Client: The target is a bacterial protein containing a proline-tRNA ligase class II C-terminal domain: MPERLDAFQAQLLEDAIARREQNSYRGVETIGELAEILDGSGGYVYTGWSGDPAVEERIKEETKGTLRCIPGEEFRSAEAPTKCIGGEGDATMEVVWARAY

The starting design is an 87-residue minibinder: SKEKRRIERLKKALRKIMNSMIRIQEKNPTLPFEELGEKALEENGYSLEKLSELEKKYIKTFFLILYNEVAWGKKEDYDVAEKFINA

The two are predicted to dock like this:
């Protein structure tokens, strides 16, 4: 039934959004904060990033966190981060970090 | 109906499309979401432009579920996406 399929699929999307938000950490500015979250509860950590691969490498080495995505309009933080994680330079984008394992 | 059969065919391809999205995103984490979805469709013999409006709505809903659930990373936690595929 097309209408029933649409309603079920819409509910599945709502479930995925709720689950993601329950595990999302926004406004994170330091690598120390990022590490604490990933070592603790885990989840999806939203930070600014300059695009510098050296920062990405440092985060992987220090926290085991990897870059997952640039959040789309529906999920980006209400206030765009202005500084790259770790405070080194300006953010050119918001990104999401998580631990793969 | 013909439209229903097209949706059922697309549904059978969802797992391959999902696997493509995960692999492409892992190699290209800064790829815009819209391009990621298009590339995954193309790898699997689909073109977004050739899909009907109903097929587009169906597949875009699936892509949004994936985006929200998996952070475009690893396969461990696709619970909602699996429910969508198996529905």
């Amino acid at each position: 039934m097309p209408e029933r399929l649409d309603a079920f699929q819409a509910q599945l999307l709502e479930d995925a959004i709720a689950r993601r938000e329950q595990n999302s950490y926004r406004g994170v500015e330091t690598i120390g904060e990022l590490a604490e979250i990933l070592d603790g509860s885990g989840g999806y950590v939203y930070t600014g990033w300059s695009g510098d691969p050296a920062v990405e490498e440092r985060i992987k080495e220090e926290t085991k966190g990897t870059l997952r995505c640039i959040p789309g309009e529906e999920f980006r933080s209400a206030e765009a981060p202005t500084k790259c994680i770790g405070g080194e330079g300006d953010a050119t984008m918001e990104v999401v970090w998580a631990r793969a394992y | 109906s013909k439209e229903k059969r097209r949706i059922e065919r697309l549904k059978k391809a969802l797992r391959k499309i999902m696997n493509s999205m995960i692999r492409i995103q892992e190699k290209n984490p800064t790829l815009p979401f819209e391009e990621l979805g298009e590339k995954a469709l193309e790898e699997n013999g689909y073109s977004l432009e050739k899909l009907s409006e109903l097929e587009k709505k169906y597949i875009k809903t699936f892509f949004l579920i994936l985006y929200n659930e998996v952070a475009w990373g690893k396969k461990e936690d696709y619970d909602v996406a699996e429910k969508f595929i198996n529905a």

How does it sit?

Consultant: The structures and binding effects are all computed estimates, untested by experiment. The binder's third helix lays Leu64 and Ile65 against target Leu13, while its Tyr67 meets target Cys69, Pro71 and Phe75 and its Glu69 forms a salt bridge with target Arg19. Its fourth helix covers target Leu12, and its loop residues Pro29 and Thr30 touch target Leu67 and Ile70.

Client: Is the K83P+F84Q mutant an improvement?

Consultant: No, it's a predicted step backward, so the starting design stays. Binder Lys83 and Phe84 both rest against target Leu12, and the mutant cannot be placed reliably. Proline may disrupt the fourth helix and glutamine removes hydrophobic surface, but their effects can't be separated.

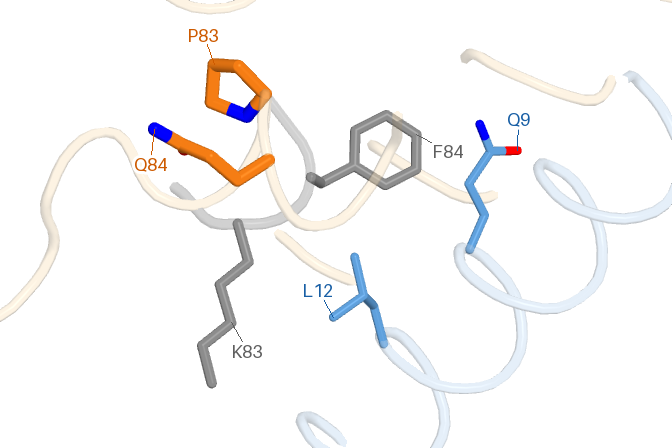
K83P+F84Q laid onto the earlier pose near target Gln9 and Leu12, with old side chains gray, new ones orange and target residues blue. Only one of the repeated predictions is pictured each time, with dashes for its possible hydrogen bonds; the text follows the consensus of the predictions, so the two can differ.

Client: L36M: good idea or bad idea?

Consultant: Good idea; predicted affinity rises sharply, making this the best design so far. In the binder's second helix, Leu36 has no lasting target contact, whereas Met36 reaches target Cys69, perhaps because it is longer and more flexible. The pose shifts, and binder Leu31 gains a backbone hydrogen bond with target Ile70.

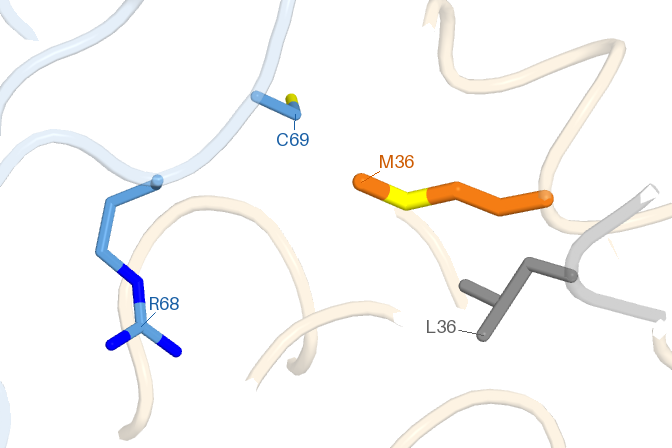
L36M beside target Arg68 and Cys69.

Client: Does L31H raise, lower or preserve binding?

Consultant: It lowers predicted binding greatly. Binder Leu31 makes that backbone bond to target Ile70, and with histidine no dependable pose emerges. Histidine has the same backbone, so the leucine side chain may help hold the loop in shape.

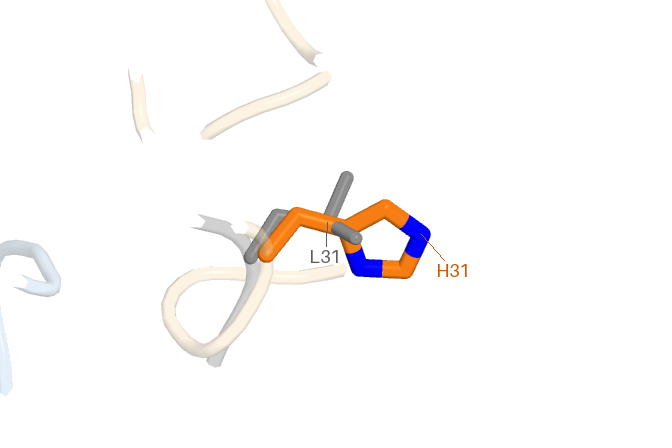
L31H, with no target residue close enough to draw.

Client: How do you rate Y67D+V80L?

Consultant: Very harmful, the predictions say. Binder Tyr67 lies against target Arg20, Pro71 and Phe75 and hydrogen-bonds to target Tyr46; aspartate only grazes Arg20. Binder residue 80 trades target Leu12 for Asp15, Ala16 and Arg19. Losing the ring is a plausible cause, though both swaps could contribute.

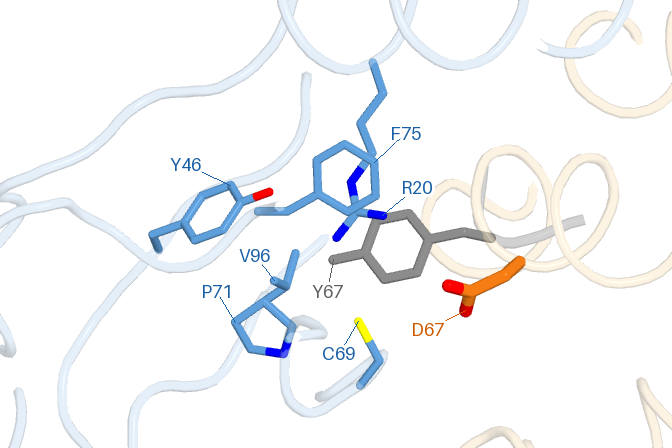
Y67D among target Arg20, Tyr46, Pro71 and Phe75.

Client: Does P32A favor binding or disfavor it?

Consultant: Neither, as modeled, so Pro32 stays. Either residue in this binder loop leans on target Ile70, suggesting that the contact doesn't need proline's ring.

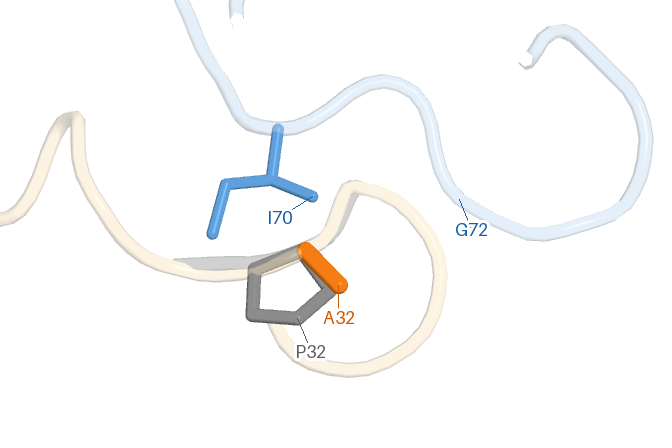
P32A near target Ile70 and Gly72.

Client: Does G73F improve on the best design so far?

Consultant: No, it's predicted to be a large step backward. Binder Gly73, in a loop, shares a backbone hydrogen bond with target Tyr101, which phenylalanine merely brushes. Glycine may allow a bend or close approach that a bulky residue cannot.

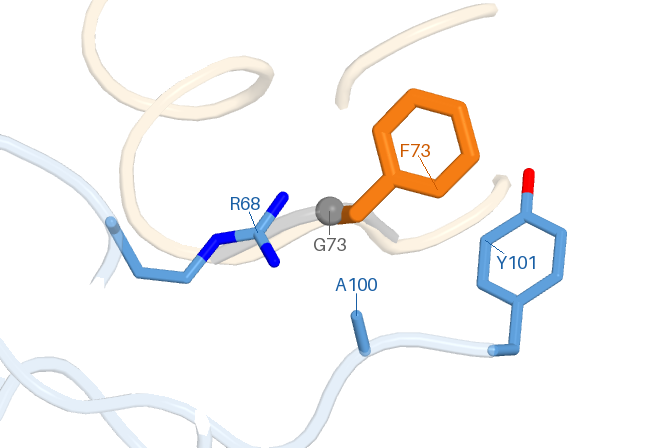
G73F near target Arg68, Ala100 and Tyr101.

Client: Is T30H+V70I a good or bad idea?

Consultant: Good idea; predicted affinity rises, and both swaps join L36M. Like threonine, binder His30 touches target Trp49 and Leu67, but it adds a hydrogen bond to target Glu56. A polar ring seems suited to that partly aromatic, partly acidic patch. Binder residue 70, in the third helix, keeps its backbone bond to target Arg68. Neither swap can take sole credit.

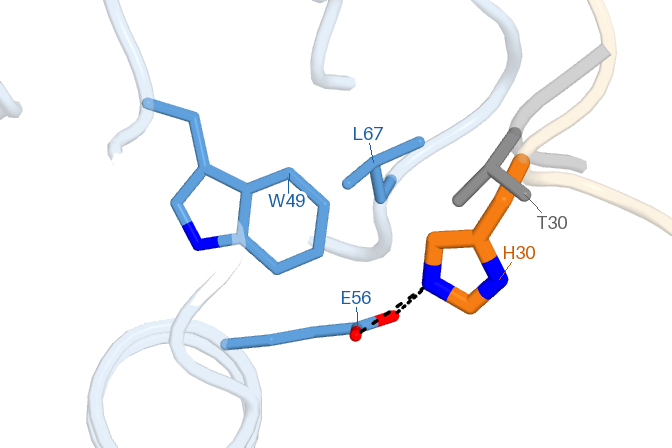
T30H beside target Trp49, Glu56 and Leu67.

Client: Does P29A+W72F raise, lower or preserve binding?

Consultant: It lowers modeled binding steeply. Binder Pro29 has a backbone hydrogen bond with target Cys69; alanine touches target Leu67 instead. Binder Trp72, ending the third helix, spans target Arg19, Asn23, Gly42, Gly43, Tyr44 and Ala98, while phenylalanine keeps only Tyr44. Either loss could matter.

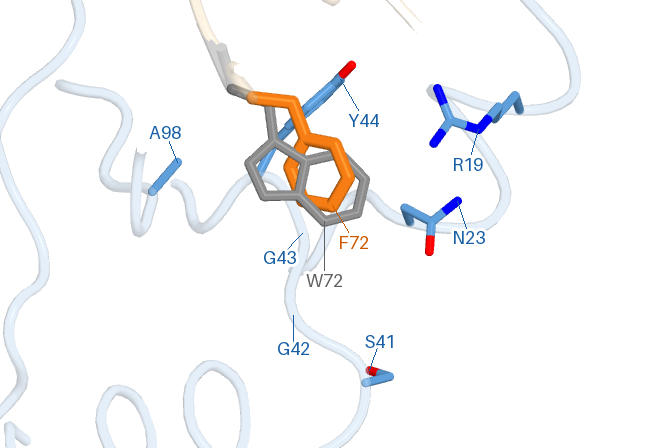
W72F among target Arg19, Asn23, Tyr44 and Ala98.

Client: What's your rating of P32Y+I70Y?

Consultant: Strongly harmful, by prediction. Binder Tyr32 still meets target Ile70, but the binder's own residue 70 loses its backbone bond to target Arg68, and binder Glu34 leaves target Gly72 and Glu73. The added bulk may unsettle the fit.

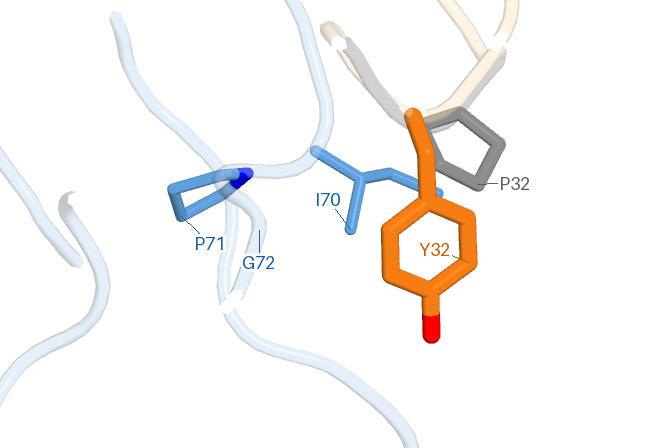
P32Y beside target Ile70, Pro71 and Gly72.

Client: Is F63I favorable or unfavorable?

Consultant: Heavily unfavorable, as computed. Neither residue at this third-helix position holds a target contact, yet binder Leu64 and Asn68 lose interactions with target Arg20. Direct contacts don't explain it; phenylalanine may support the binder's fold.

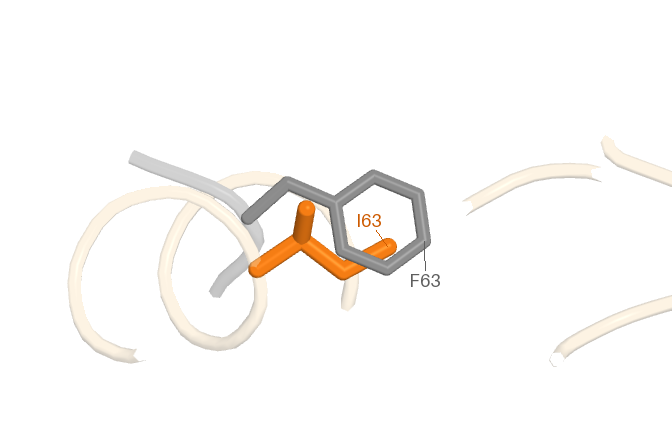
F63I, with no target residue near enough to show.

Client: Is P29L+A71R an improvement?

Consultant: No, it's a major predicted setback. Binder Leu29 only skims target Cys69, losing proline's backbone bond. Binder Arg71 keeps alanine's contact with target Tyr44 and adds a backbone bond to target Arg68, but binder Met36 parts from target Cys69. The gains apparently don't cover the losses.

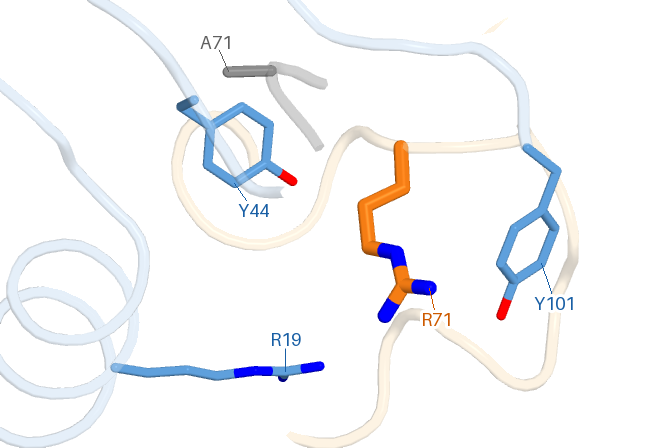
A71R near target Arg19, Tyr44 and Tyr101, with the old binder laid onto the new pose.

Client: L54D: good idea or bad?

Consultant: Neither, really. Predicted binding holds steady, and leucine stays. Binder Leu54, in the third helix, touches target Pro2 and Glu3; aspartate puts a negative charge near that glutamate. The target's chain end may be mobile or exposed enough to tolerate the repulsion.

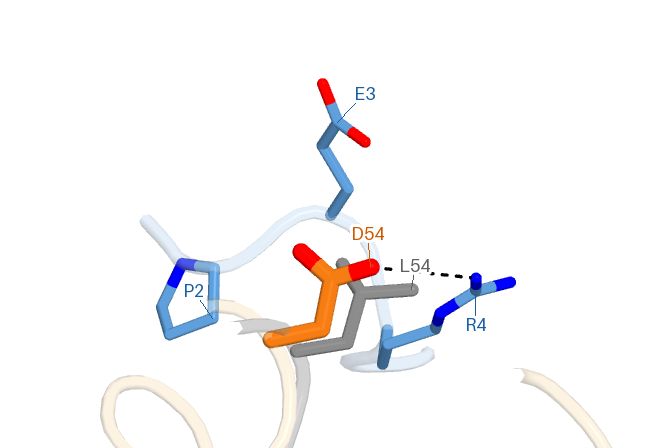
L54D near target Pro2, Glu3 and Arg4.

Client: Does I59L raise, lower or preserve binding?

Consultant: It preserves predicted binding and isn't carried forward. Neither side chain engages the target steadily, and their similar size and hydrophobicity probably serve the third helix equally.

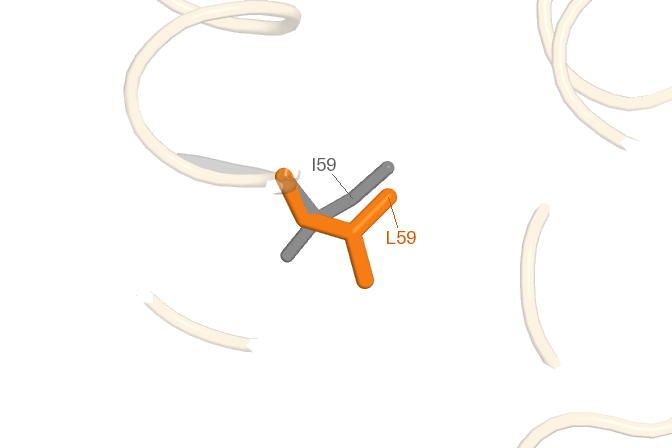
I59L, with no target residue within drawing range.

Client: How would you rate Y67Q?

Consultant: It's expected to be very harmful. Binder Gln67 still touches target Arg20 and Phe75 and finds new hydrogen bonds, but loses tyrosine's bond to target Tyr46. Binder Phe33 also leaves target Phe75. Other polar contacts seem a poor substitute for the ring and its hydroxyl.

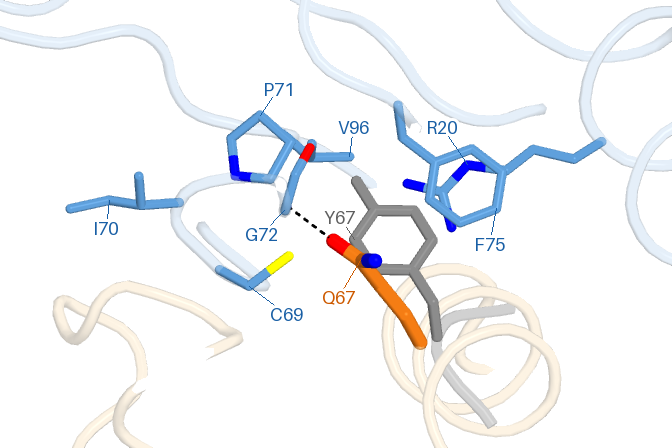
Y67Q among target Arg20, Gly72 and Phe75.

Client: Does W72F alone favor binding or disfavor it?

Consultant: Disfavors it, in the predictions. Binder Phe72 retains target Asn23, Gly43 and Tyr44 but not Arg19, Gly42 or Ala98, and binder Glu76 loses its salt bridge to target Arg19. The smaller ring probably underfills the site. P29A+W72F fares worse still, suggesting P29A has its own cost.

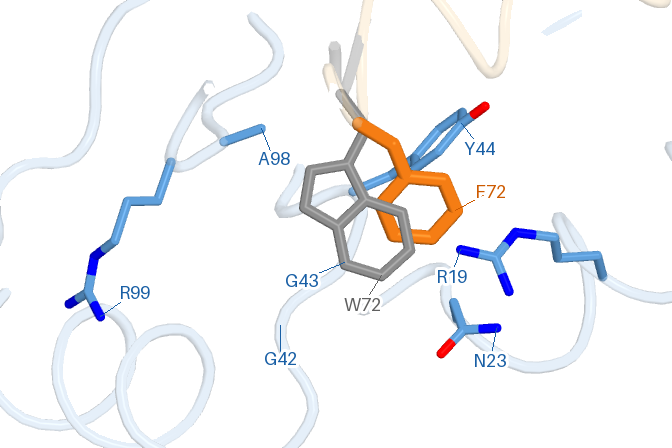
W72F beside target Arg19, Asn23, Gly43 and Tyr44.

Client: Does G73T+K74Q beat the best design so far?

Consultant: No, its predicted binding falls far short. Binder Thr73 settles against target Tyr101, where glycine only grazes target Arg68 and Ala100, but binder Gln74 nearly loses lysine's contact with that tyrosine. Binder Trp72 and Glu76 also leave target Arg19. As with G73F, the loop may need glycine, though K74Q could share the blame.

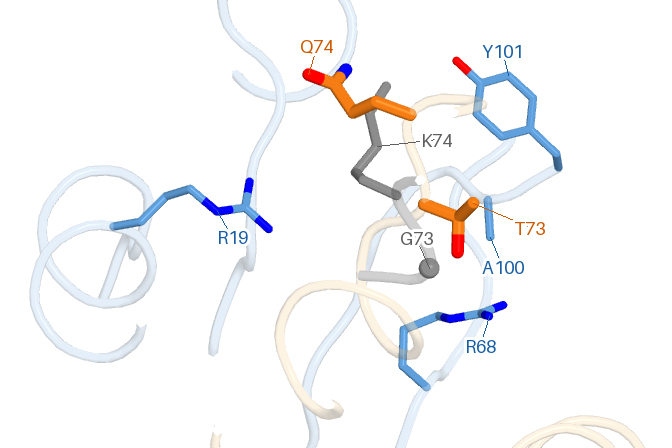
G73T+K74Q near target Arg19, Arg68, Ala100 and Tyr101.

Client: And L31Y+Y67S, good idea or bad?

Consultant: Bad idea; modeled binding drops sharply. Binder Tyr31 keeps the backbone bond with target Ile70. Binder Ser67 hydrogen-bonds to target Arg20 and touches target Phe75, but loses the bond to target Tyr46. That fits the other swaps at 67, without clearing L31Y.

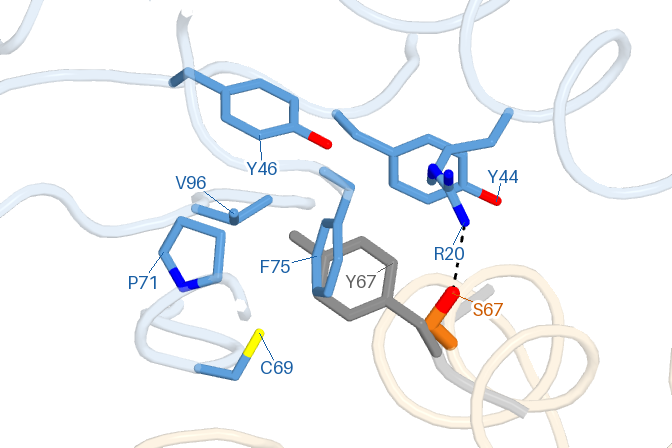
Y67S among target Arg20, Tyr46 and Phe75.

Client: Which design comes out best overall?

Consultant: T30H+L36M+V70I, with a confidently modeled interface and far better predicted binding than the start: SKEKRRIERLKKALRKIMNSMIRIQEKNPHLPFEEMGEKALEENGYSLEKLSELEKKYIKTFFLILYNEIAWGKKEDYDVAEKFINA

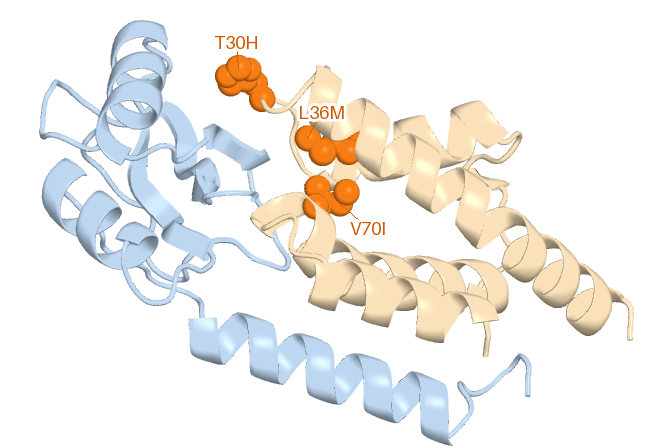
The whole final complex, with the target pale blue, the binder pale orange and the T30H+L36M+V70I side chains as orange spheres.

Client: So what does this target want from a binder?

Consultant: The predictions favor backbone pairing from binder Pro29, Leu31 and Phe33 to target Cys69 and Ile70, with a flexible, hydrophobic methionine at binder position 36 alongside. They also favor histidine at 30, reaching target Glu56, together with isoleucine at 70.

On the binder's third helix, they favor tyrosine at 67 for target Arg20, Tyr46 and Phe75, and broad tryptophan at 72 for the patch around target Tyr44. The modeled interface also sets hydrophobic binder Leu64, Ile65 and Val80 over target Leu12 and Leu13, and acidic binder Glu76 and Asp77 against target Arg19, though no mutant isolates these.

Binder positions 32, 54 and 59 appear to tolerate alanine, aspartate and leucine, respectively. The predictions argue against smaller polar residues at 67, a smaller ring at 72, histidine at 31, and replacing Gly73 or, less certainly, Pro29. They also favor keeping binder Phe63, even though it has no steady contact with the target.